# Side-chain swaps in a minibinder for an XRE family regulator

The target is an XRE family transcriptional regulator from the PVC group.

Target sequence: MSSESSQPDAIGLRLRLAREQAGLSQGQVARMLEYHRPTISQIEAGKRVVRPDEIERFAEIYGVKETWILRGESALAEEDDPRIELAARALAKLSKEDLDAILKLIKIMRNQESGQ

Starting minibinder: SALLMASLEFLGKVAEVRAVKSKSAAAKKAKRYAKAHGQEFLKTVEEMKGLDKKSQAGDKDAKAAAQRKMLELQVKSEYYGRKLEKMLAEIN

Computed backbone of the complex, before any changes:
Amino acid sequence: MSSESSQPDAIGLRLRLAREQAGLSQGQVARMLEYHRPTISQIEAGKRVVRPDEIERFAEIYGVKETWILRGESALAEEDDPRIELAARALAKLSKEDLDAILKLIKIMRNQESGQ
Amino acid sequence: SALLMASLEFLGKVAEVRAVKSKSAAAKKAKRYAKAHGQEFLKTVEEMKGLDKKSQAGDKDAKAAAQRKMLELQVKSEYYGRKLEKMLAEIN
């Protein structure tokens, strides 16, 4: 019987990115938190729920904000009209290569939505 | 969509950095950062295109991988976009 435990987890992905940008291995972080390395791997893969006290410790170790780990930058910005306006202006100044990438991304997003 | 918004904001900051005329150390650092992560963005989209093609052919592992890459791209775009914004402010 297959498991659905491999679903995407934005918190896990942010933790992995922050760790990599800090130049730390999963083993180093595990030692800092007094965890086994597989625990860090499971957290980053979204297979283990991260407690609030753990979020605080990760934020301190990686030098990032807890709110970014939990919600990302855009969670607060979605209510702000200037953000939409900035995105529209970005379209006008993208290189051809970057615009082509955005168009590919839109097609992929539409394909993935319809396949659900 | 959060992915599309984050991607446009990030690439917009890359475009702003490309347009910077300053030759300061801060400007050079920002340009190297924008170049590296802008190239990473393009590579990730190409990887997603391949996964999407397999997903549309019925490959459920490819579908899950495409979904993971979409979220990863969103997270990276948010992070790198914010770093570029701060770097641009330092050039001013």
């Amino acid at each position: 019987m297959s498991s659905e435990s491999s679903q995407p987890d934005a918190i896990g992905l942010r933790l992995r990115l922050a760790r990599e940008q800090a130049g730390l291995s999963q083993g180093q972080v595990a030692r800092m938190l007094e965890y086994h390395r597989p625990t860090i791997s499971q957290i980053e893969a979204g297979k283990r729920v991260v407690r609030p006290d753990e979020i605080e410790r990760f934020a301190e170790i990686y030098g990032v904000k807890e709110t970014w780990i939990l919600r990302g930058e855009s969670a607060l910005a979605e209510e702000d009209d200037p953000r939409i306006e900035l995105a529209a202006r970005a379209l006008a100044k993208l290189s051809k290569e970057d615009l082509d990438a955005i168009l590919k991304l839109i097609k992929i997003m539409r394909n993935q939505e319809s396949g659900q | 969509s959060a992915l599309l918004m984050a991607s446009l904001e990030f690439l917009g900051k890359v475009a702003e950095v490309r347009a910077v005329k300053s030759k300061s150390a801060a400007a050079k650092k920002a340009k190297r950062y924008a170049k590296a992560h802008g190239q990473e963005f393009l590579k990730t989209v190409e990887e997603m295109k391949g996964l999407d093609k397999k997903s549309q052919a019925g490959d459920k592992d490819a579908k899950a991988a495409a979904q993971r890459k979409m979220l990863e791209l969103q997270v990276k775009s948010e992070y790198y976009g914010r770093k570029l914004e701060k770097m641009l402010a330092e050039i001013n």

All structures and binding outcomes described here are predicted by computer, and none has been measured in the laboratory.

## 1. E9Y/A66L

The starting design is the first reference. Its Glu9, in helix 1, forms a salt bridge with target Arg83, and its Ala66, in helix 3, grazes target Gln112.

Predicted affinity increases, and this variant becomes the reference. Leu66 rests against target Ile108 and Gln112, while Tyr9 finds no steady partner. The larger leucine plausibly fills a gap, though neither swap is tested alone.

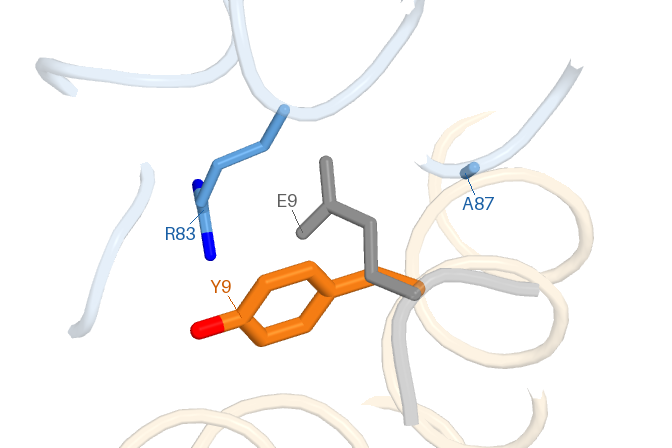
E9Y near target Arg83 and Ala87, with the old side chain gray, the new one orange and target residues blue. Each close-up shows one of several predicted models, with close polar atoms joined by dashes; the text follows the consensus of the predictions, so the two can differ.

## 2. D52M/S55Q/Y79R

In helix 2, binder Asp52 touches target Ile108 and hydrogen-bonds to Asn111 and Gln112. Binder Ser55 also bonds to Gln112, while Tyr79 in helix 3 lies against target Leu17, Gln21 and Trp68.

These swaps are expected to reduce affinity, so the reference stands. Gln55 keeps its hydrogen bond, but Met52 makes none, and Arg79 retains only target Gln21. Lost polar bonds and lost ring packing may both contribute.

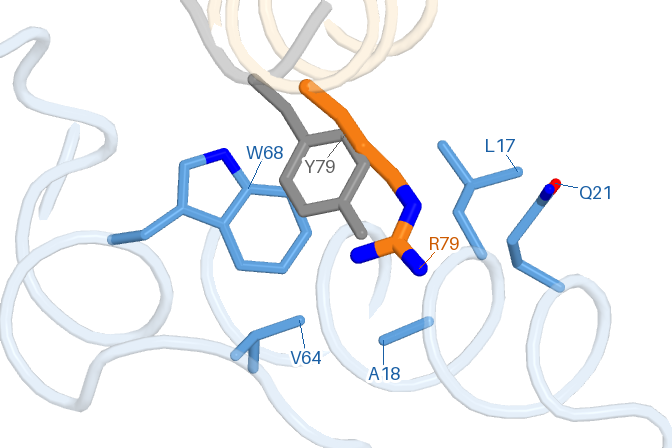
Y79R beside target Leu17, Gln21 and Trp68.

## 3. K49E/R82M

Binder Lys49 sits near another positive charge, target Lys104. Binder Arg82 forms a salt bridge with target Glu73.

The pair is expected to enhance affinity and is carried forward. Glu49 takes over from binder Glu46 in pairing with Lys104, Met82 settles against target Trp68 and Leu76, and binder Glu78 gains a bridge to target Arg14. Relief of charge repulsion and added hydrophobic contact are both likely benefits.

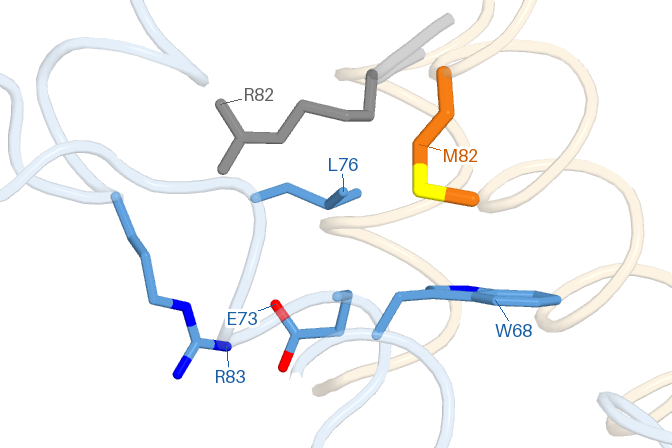
R82M among target Trp68, Glu73 and Leu76.

## 4. R18E/R68L/E78Q

Binder Arg18 pairs with target Asp98, whereas Arg68 has no steady target contact. Binder Glu78 bridges to target Arg14, hydrogen-bonds to Trp68 and the Glu73 backbone, and touches Gly72 and Leu76.

Predicted affinity decreases sharply, and the swaps are dropped. Neither Glu18 nor Leu68 engages the target, and Gln78 holds only target Gly72. Reversing one paired charge and neutralizing another probably accounts for the loss.

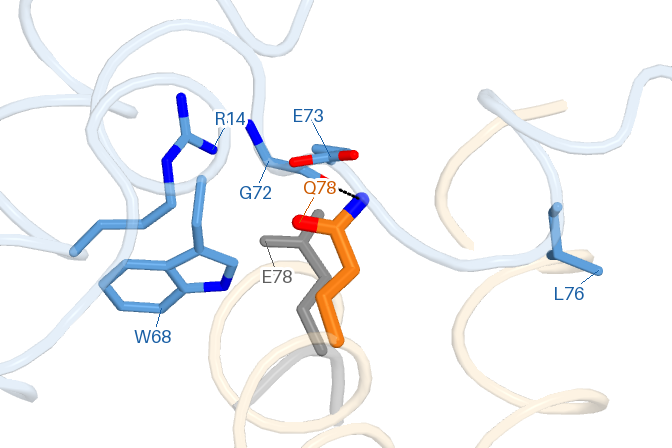
E78Q with target Arg14, Trp68, Gly72 and Glu73.

## 5. Y9G/L71Y/E78Q

In the current reference, Tyr9 contacts target Leu76 and Leu86, and Leu71 meets target Asp9, Ala10 and Leu13. Binder Glu78 holds its polar network around target Arg14.

The variant is set aside because predicted affinity decreases. Gly9 only skims the target, Tyr71 keeps just target Leu13, and Gln78 again retreats to target Gly72. Glutamine matches glutamate in size, which suggests that this network depends on charge.

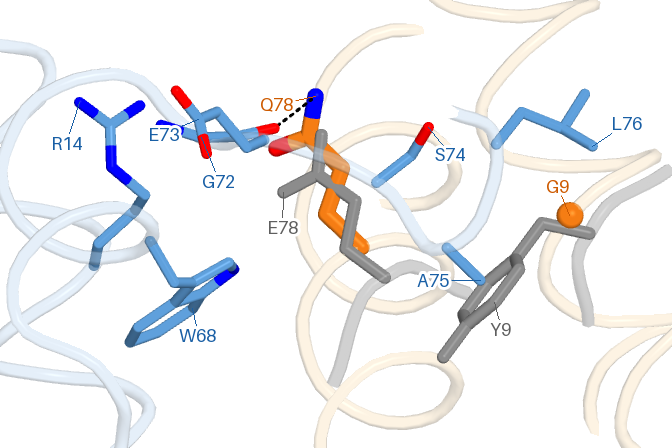
E78Q and Y9G near target Arg14, Trp68, Gly72 and Leu76.

## 6. Q56K/V75W

Binder Gln56 touches target Asn111, and binder Val75 nestles among target Leu13, Arg14 and Leu17.

A large decrease in predicted affinity leaves the reference unchanged. Lys56 still reaches Asn111. Trp75 trades Leu13 for target Trp68, and binder Glu78 loses its bridge to Arg14. The bulky indole may crowd the neighboring polar network.

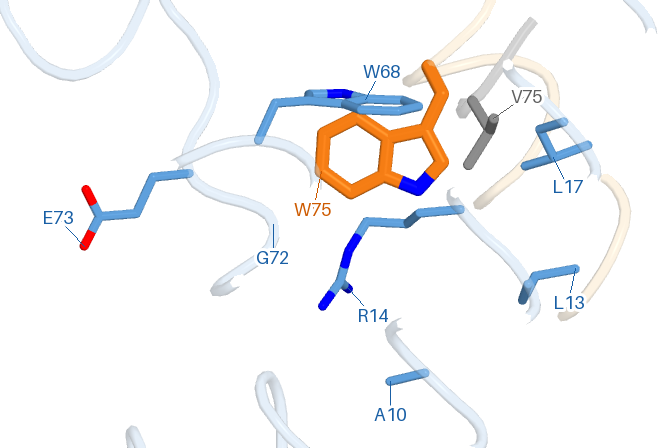
V75W among target Leu13, Arg14, Leu17 and Trp68.

## 7. L42G/M48L/E49W

Along binder helix 2, Leu42 touches target Glu97, Met48 touches target Leu105, and Glu49 pairs with target Lys104.

Predicted affinity increases, making this the new reference. Gly42 has no steady contact and Leu48 only light ones, but Trp49 spreads across target Lys104, Lys107 and Ile108. Binder Glu46 resumes its bridge to Lys104, although it lies near negatively charged target Asp100, and binder Glu72 pairs with target Arg16. Lysine has a long nonpolar stem, so the indole may add packing while Glu46 satisfies the charge.

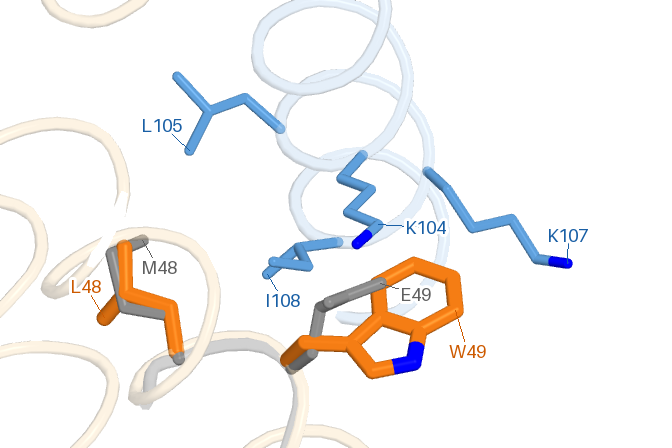
E49W and M48L facing target Lys104, Leu105, Lys107 and Ile108.

## 8. L4F/L8M

Both helix 1 leucines face hydrophobic surface. Leu4 meets target Ile102, Ile106 and Met109, and Leu8 meets target Ala87, Ala90, Leu91 and Ile102.

The swaps are expected to reduce affinity greatly and are not kept. Phe4 has the same partners, Met8 loses Ala90, and binder Glu16 loses its salt bridge to target Lys93. These modest changes do not fully explain the drop, though leucine's shape may simply fit better.

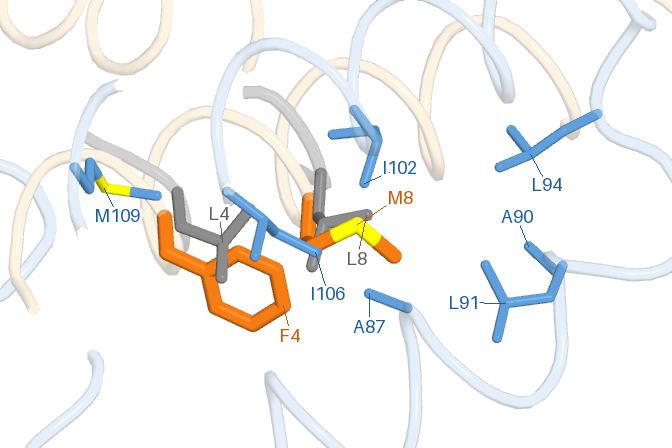
L8M and L4F against target Ala90, Leu91, Ile102 and Ile106.

## 9. D52E/E72K/Y79H

Binder Asp52 hydrogen-bonds to target Asn111 and Gln112. In helix 3, Glu72 touches target Leu13 and pairs with target Arg16, while Tyr79 covers target Leu17, Gln21 and Trp68.

Predicted affinity falls steeply, and the reference holds. Glu52 and His79 preserve their predecessors' partners, but Lys72 loses the salt bridge and only brushes Leu13. Placing a positive charge near Arg16 is the most visible candidate for the cause.

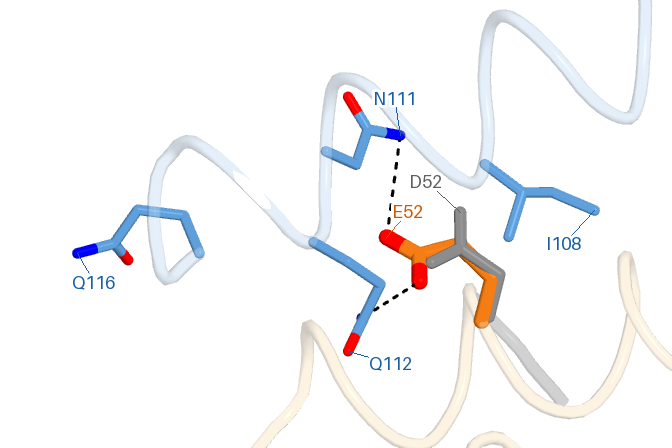
D52E beside target Ile108, Asn111 and Gln112.

## 10. G12I/E46W

Binder Gly12 lies in faint contact with target Ala90, Lys93 and Leu94. Binder Glu46 bridges to target Lys104, close to Asp100.

This variant is rejected, with much lower predicted affinity. Ile12 reaches target Leu86, Arg89 and Ala90, but binder Leu8 loses target Leu91. Trp46 touches Lys104 without pairing its charge, and binder Glu72 loses its bridge too. A branched side chain in place of glycine may wedge the helices apart.

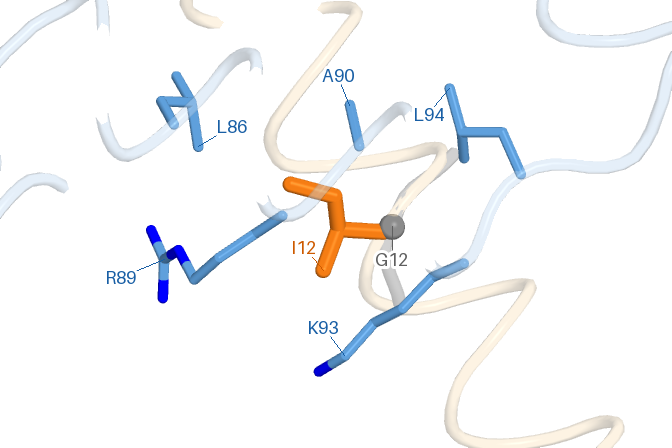
G12I near target Leu86, Arg89 and Ala90.

## 11. A2Y/V45F/Y79W

Binder Ala2 touches target Glu73, and binder Val45 sits against target Ala101, Lys104 and Leu105. The binder's Tyr79 occupies the patch around target Leu17.

Enlarging all three is expected to reduce affinity substantially, so none is retained. Tyr2 reaches target Ser5, Leu76 and Ala77, and Trp79 adds target Ala18 and Val64. However, Phe45 loses Lys104, as does binder Glu46. Extra contacts apparently cannot offset a disturbed fit along helix 2.

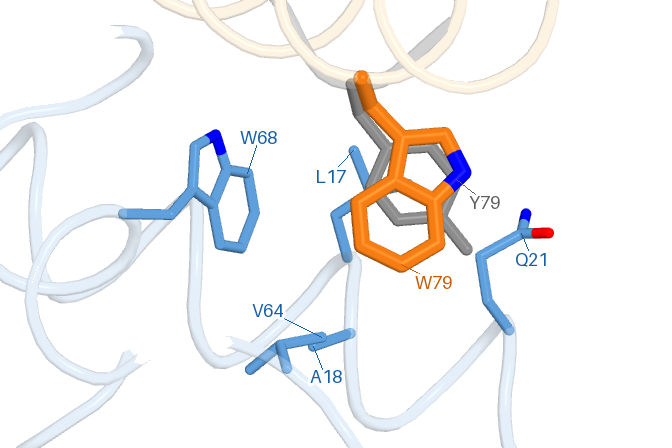
Y79W with target Leu17, Ala18, Gln21, Val64 and Trp68.

## 12. M5E/Y79I

Binder Met5 leans on target Arg83 and Ala87, while the ring of binder Tyr79 meets target Leu17, Gln21 and Trp68.

The reference stays, as predicted affinity decreases strongly. Glu5 bridges to Arg83 but gives up Ala87. Ile79 keeps the ring's partners and adds target Ala18, yet binder Glu78 loses its bridge to target Arg14. The new charge pair may not repay the lost packing and the disturbance to helix 3.

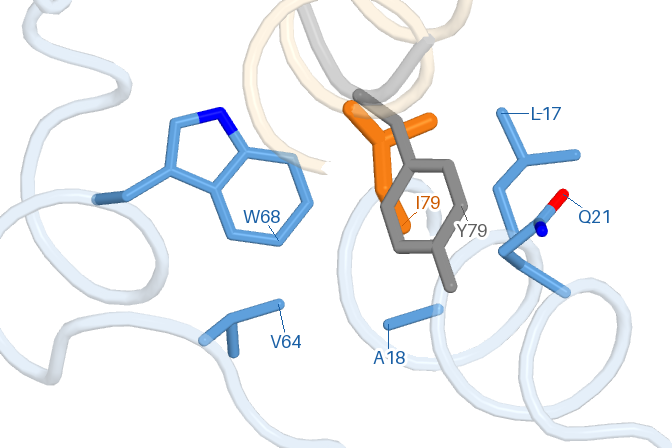
Y79I next to target Leu17, Ala18, Gln21 and Trp68.

## 13. E16Q/E72S

Both binder glutamates form salt bridges, Glu16 with target Lys93 and Glu72 with target Arg16.

Neutralizing them is expected to reduce affinity, and the glutamates remain. Gln16 has no lasting contact, and Ser72 only grazes target Leu13. Little else changes, suggesting that at least one of these bridges is useful.

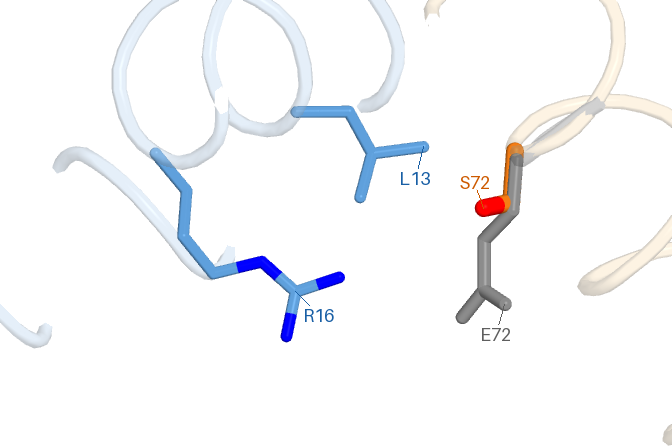
E72S near target Leu13 and Arg16.

## 14. E16H/V45E

Binder Glu16 pairs with target Lys93, and binder Val45 fits against target Ala101, Lys104 and Leu105.

Predicted affinity decreases, so neither swap is adopted. His16 scarcely reaches Lys93. Glu45 keeps valine's neighbors but forms no bridge to Lys104, and binder Glu46 loses its own. Besides the broken pairs, a carboxylate in a largely nonpolar site is probably costly.

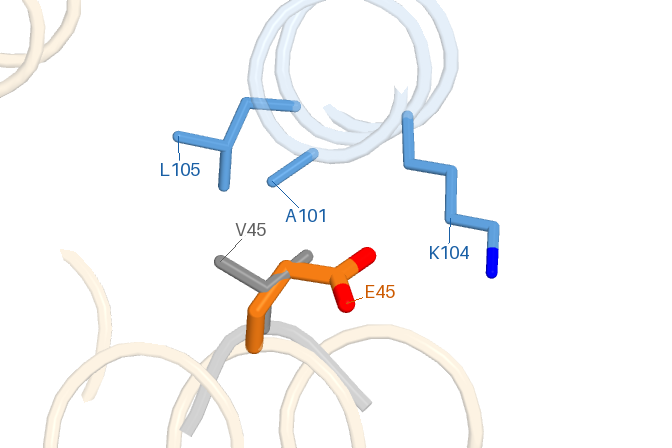
V45E against target Ala101, Lys104 and Leu105.

## 15. S55A/L73I

In the reference, Ser55 lightly contacts target Gln112, and Leu73 rests on target Leu105.

The result is a large reduction in predicted affinity, and the variant is discarded. Neither Ala55 nor Ile73 contacts the target steadily. Binder Glu72 also loses its bridge, and binder Val75 loses target Leu17. Isoleucine branches closer to the backbone than leucine, which may shorten its reach and unsettle helix 3.

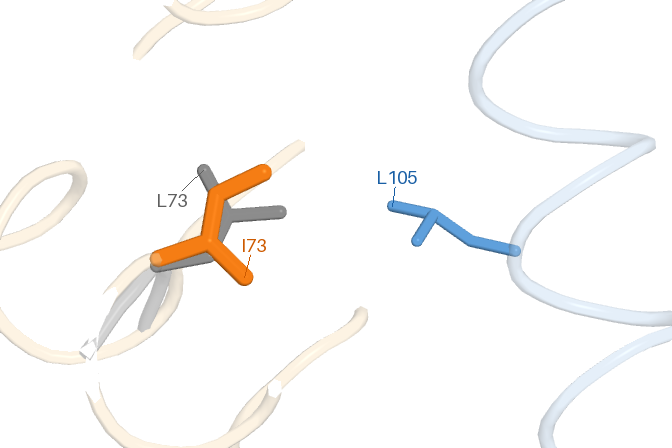
L73I beside target Leu105.

## 16. S7W/V75E/Y79L

Binder Ser7 skims target Ile102 and Leu105. In helix 3, Val75 contacts target Leu13, Arg14 and Leu17, and Tyr79 covers the adjoining patch.

Together the swaps are expected to reduce affinity sharply, and the reference is kept. Trp7 lies against target Ile102, Leu105 and Met109, while binder Leu4 loses Met109. Glu75 bridges to Arg14 but leaves both target leucines, and Leu79 retains tyrosine's partners. The new interactions seem to come at the expense of existing hydrophobic packing.

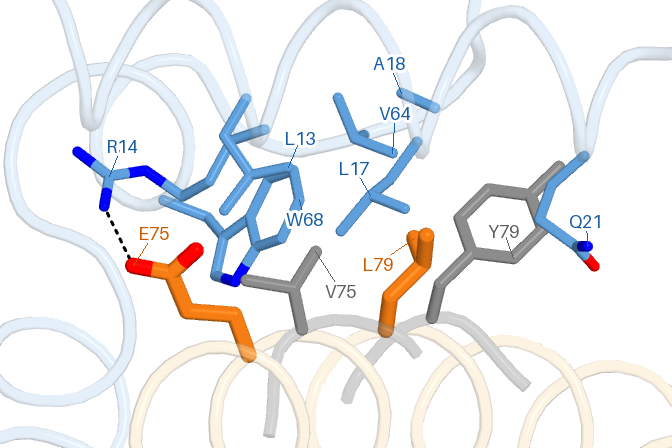
Y79L and V75E among target Leu13, Arg14, Leu17 and Trp68.

## 17. D52M/V75I/E78D

Binder Asp52 hydrogen-bonds to target Asn111 and Gln112. Binder Val75 and Glu78 both meet target Arg14, through packing and a salt bridge respectively.

Predicted affinity decreases greatly, and nothing is carried forward. Met52 again lacks hydrogen bonds, and Ile75 exchanges target Leu17 for Ala10. Asp78 still bonds to target Trp68 and the Glu73 backbone but misses Arg14, suggesting that this site needs length as well as charge.

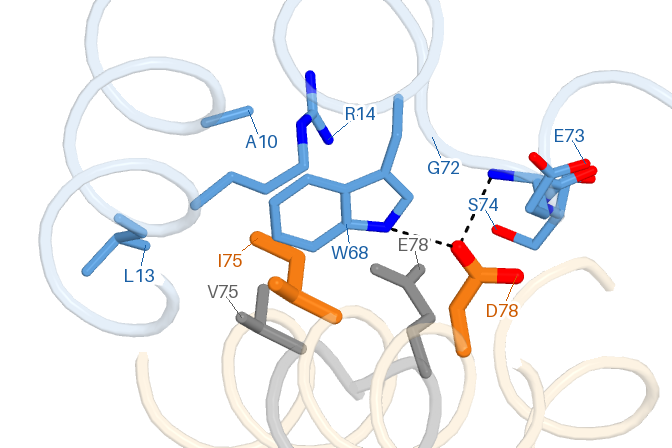
E78D and V75I with target Ala10, Arg14, Trp68 and Glu73.

## 18. W49I/K63I/M82S

On the binder, Trp49 spans target Lys104, Lys107 and Ile108, Lys63 hydrogen-bonds to target Gln112, and Met82 touches target Trp68 and Leu76.

These swaps are expected to reduce affinity by a wide margin and are dropped. Ile49 keeps only Lys104, while Ile63 and Ser82 lose steady contact. The shorter side chains probably cannot reach far enough across the interface.

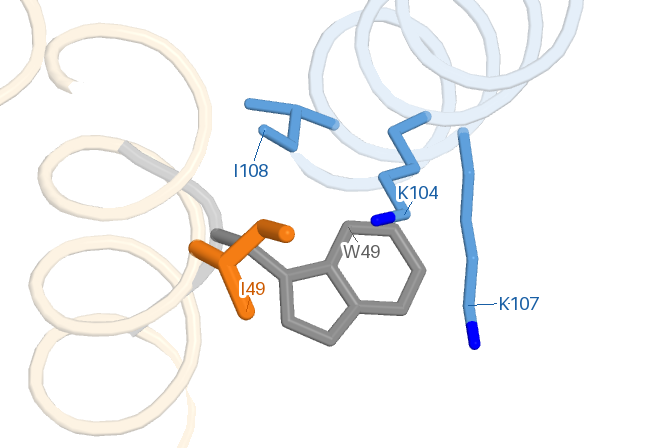
W49I facing target Lys104, Lys107 and Ile108.

## The final design

Variant 7 is the best overall, with predicted affinity far above that of the starting design. Relative to the start, it carries E9Y/L42G/M48L/K49W/A66L/R82M.

Final sequence: SALLMASLYFLGKVAEVRAVKSKSAAAKKAKRYAKAHGQEFGKTVEELWGLDKKSQAGDKDAKAALQRKMLELQVKSEYYGMKLEKMLAEIN

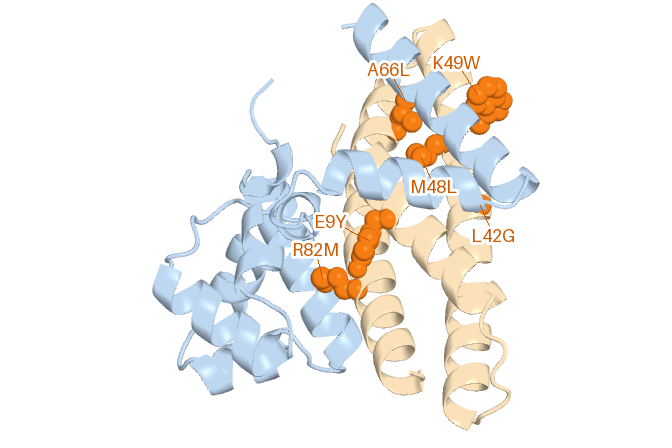
The final complex, with the target pale blue, the binder pale orange and side chains that differ from the start as orange spheres.

## What this target wants from a binder

Every variant combines swaps, so preferences at single positions are inferences.

The predictions favor added nonpolar reach at a few binder positions: tryptophan at 49 over target Lys104, Lys107 and Ile108, leucine at 66 beside Ile108, and methionine at 82 against target Trp68 and Leu76. Where the binder already packs closely, they favor keeping the aliphatic Leu4, Leu8, Val45, Leu73 and Val75. Binder Tyr79 also appears worth preserving, since every variant that replaces it has lower predicted affinity.

Among polar residues, the predictions favor glutamate at 78, with the charge and length to link target Arg14, Trp68 and the Glu73 backbone. They also favor binder Asp52 for hydrogen bonds to target Asn111 and Gln112. Binder Glu16, Arg18, Glu46 and Glu72 supply opposite charges for target Lys93, Asp98, Lys104 and Arg16, respectively.

The predictions disfavor removing these charges without a replacement partner, adding bulk at positions 12, 45 or 75, and putting glutamate at the nonpolar positions 5, 45 or 75. A new contact often accompanies lower predicted affinity when neighboring residues lose theirs.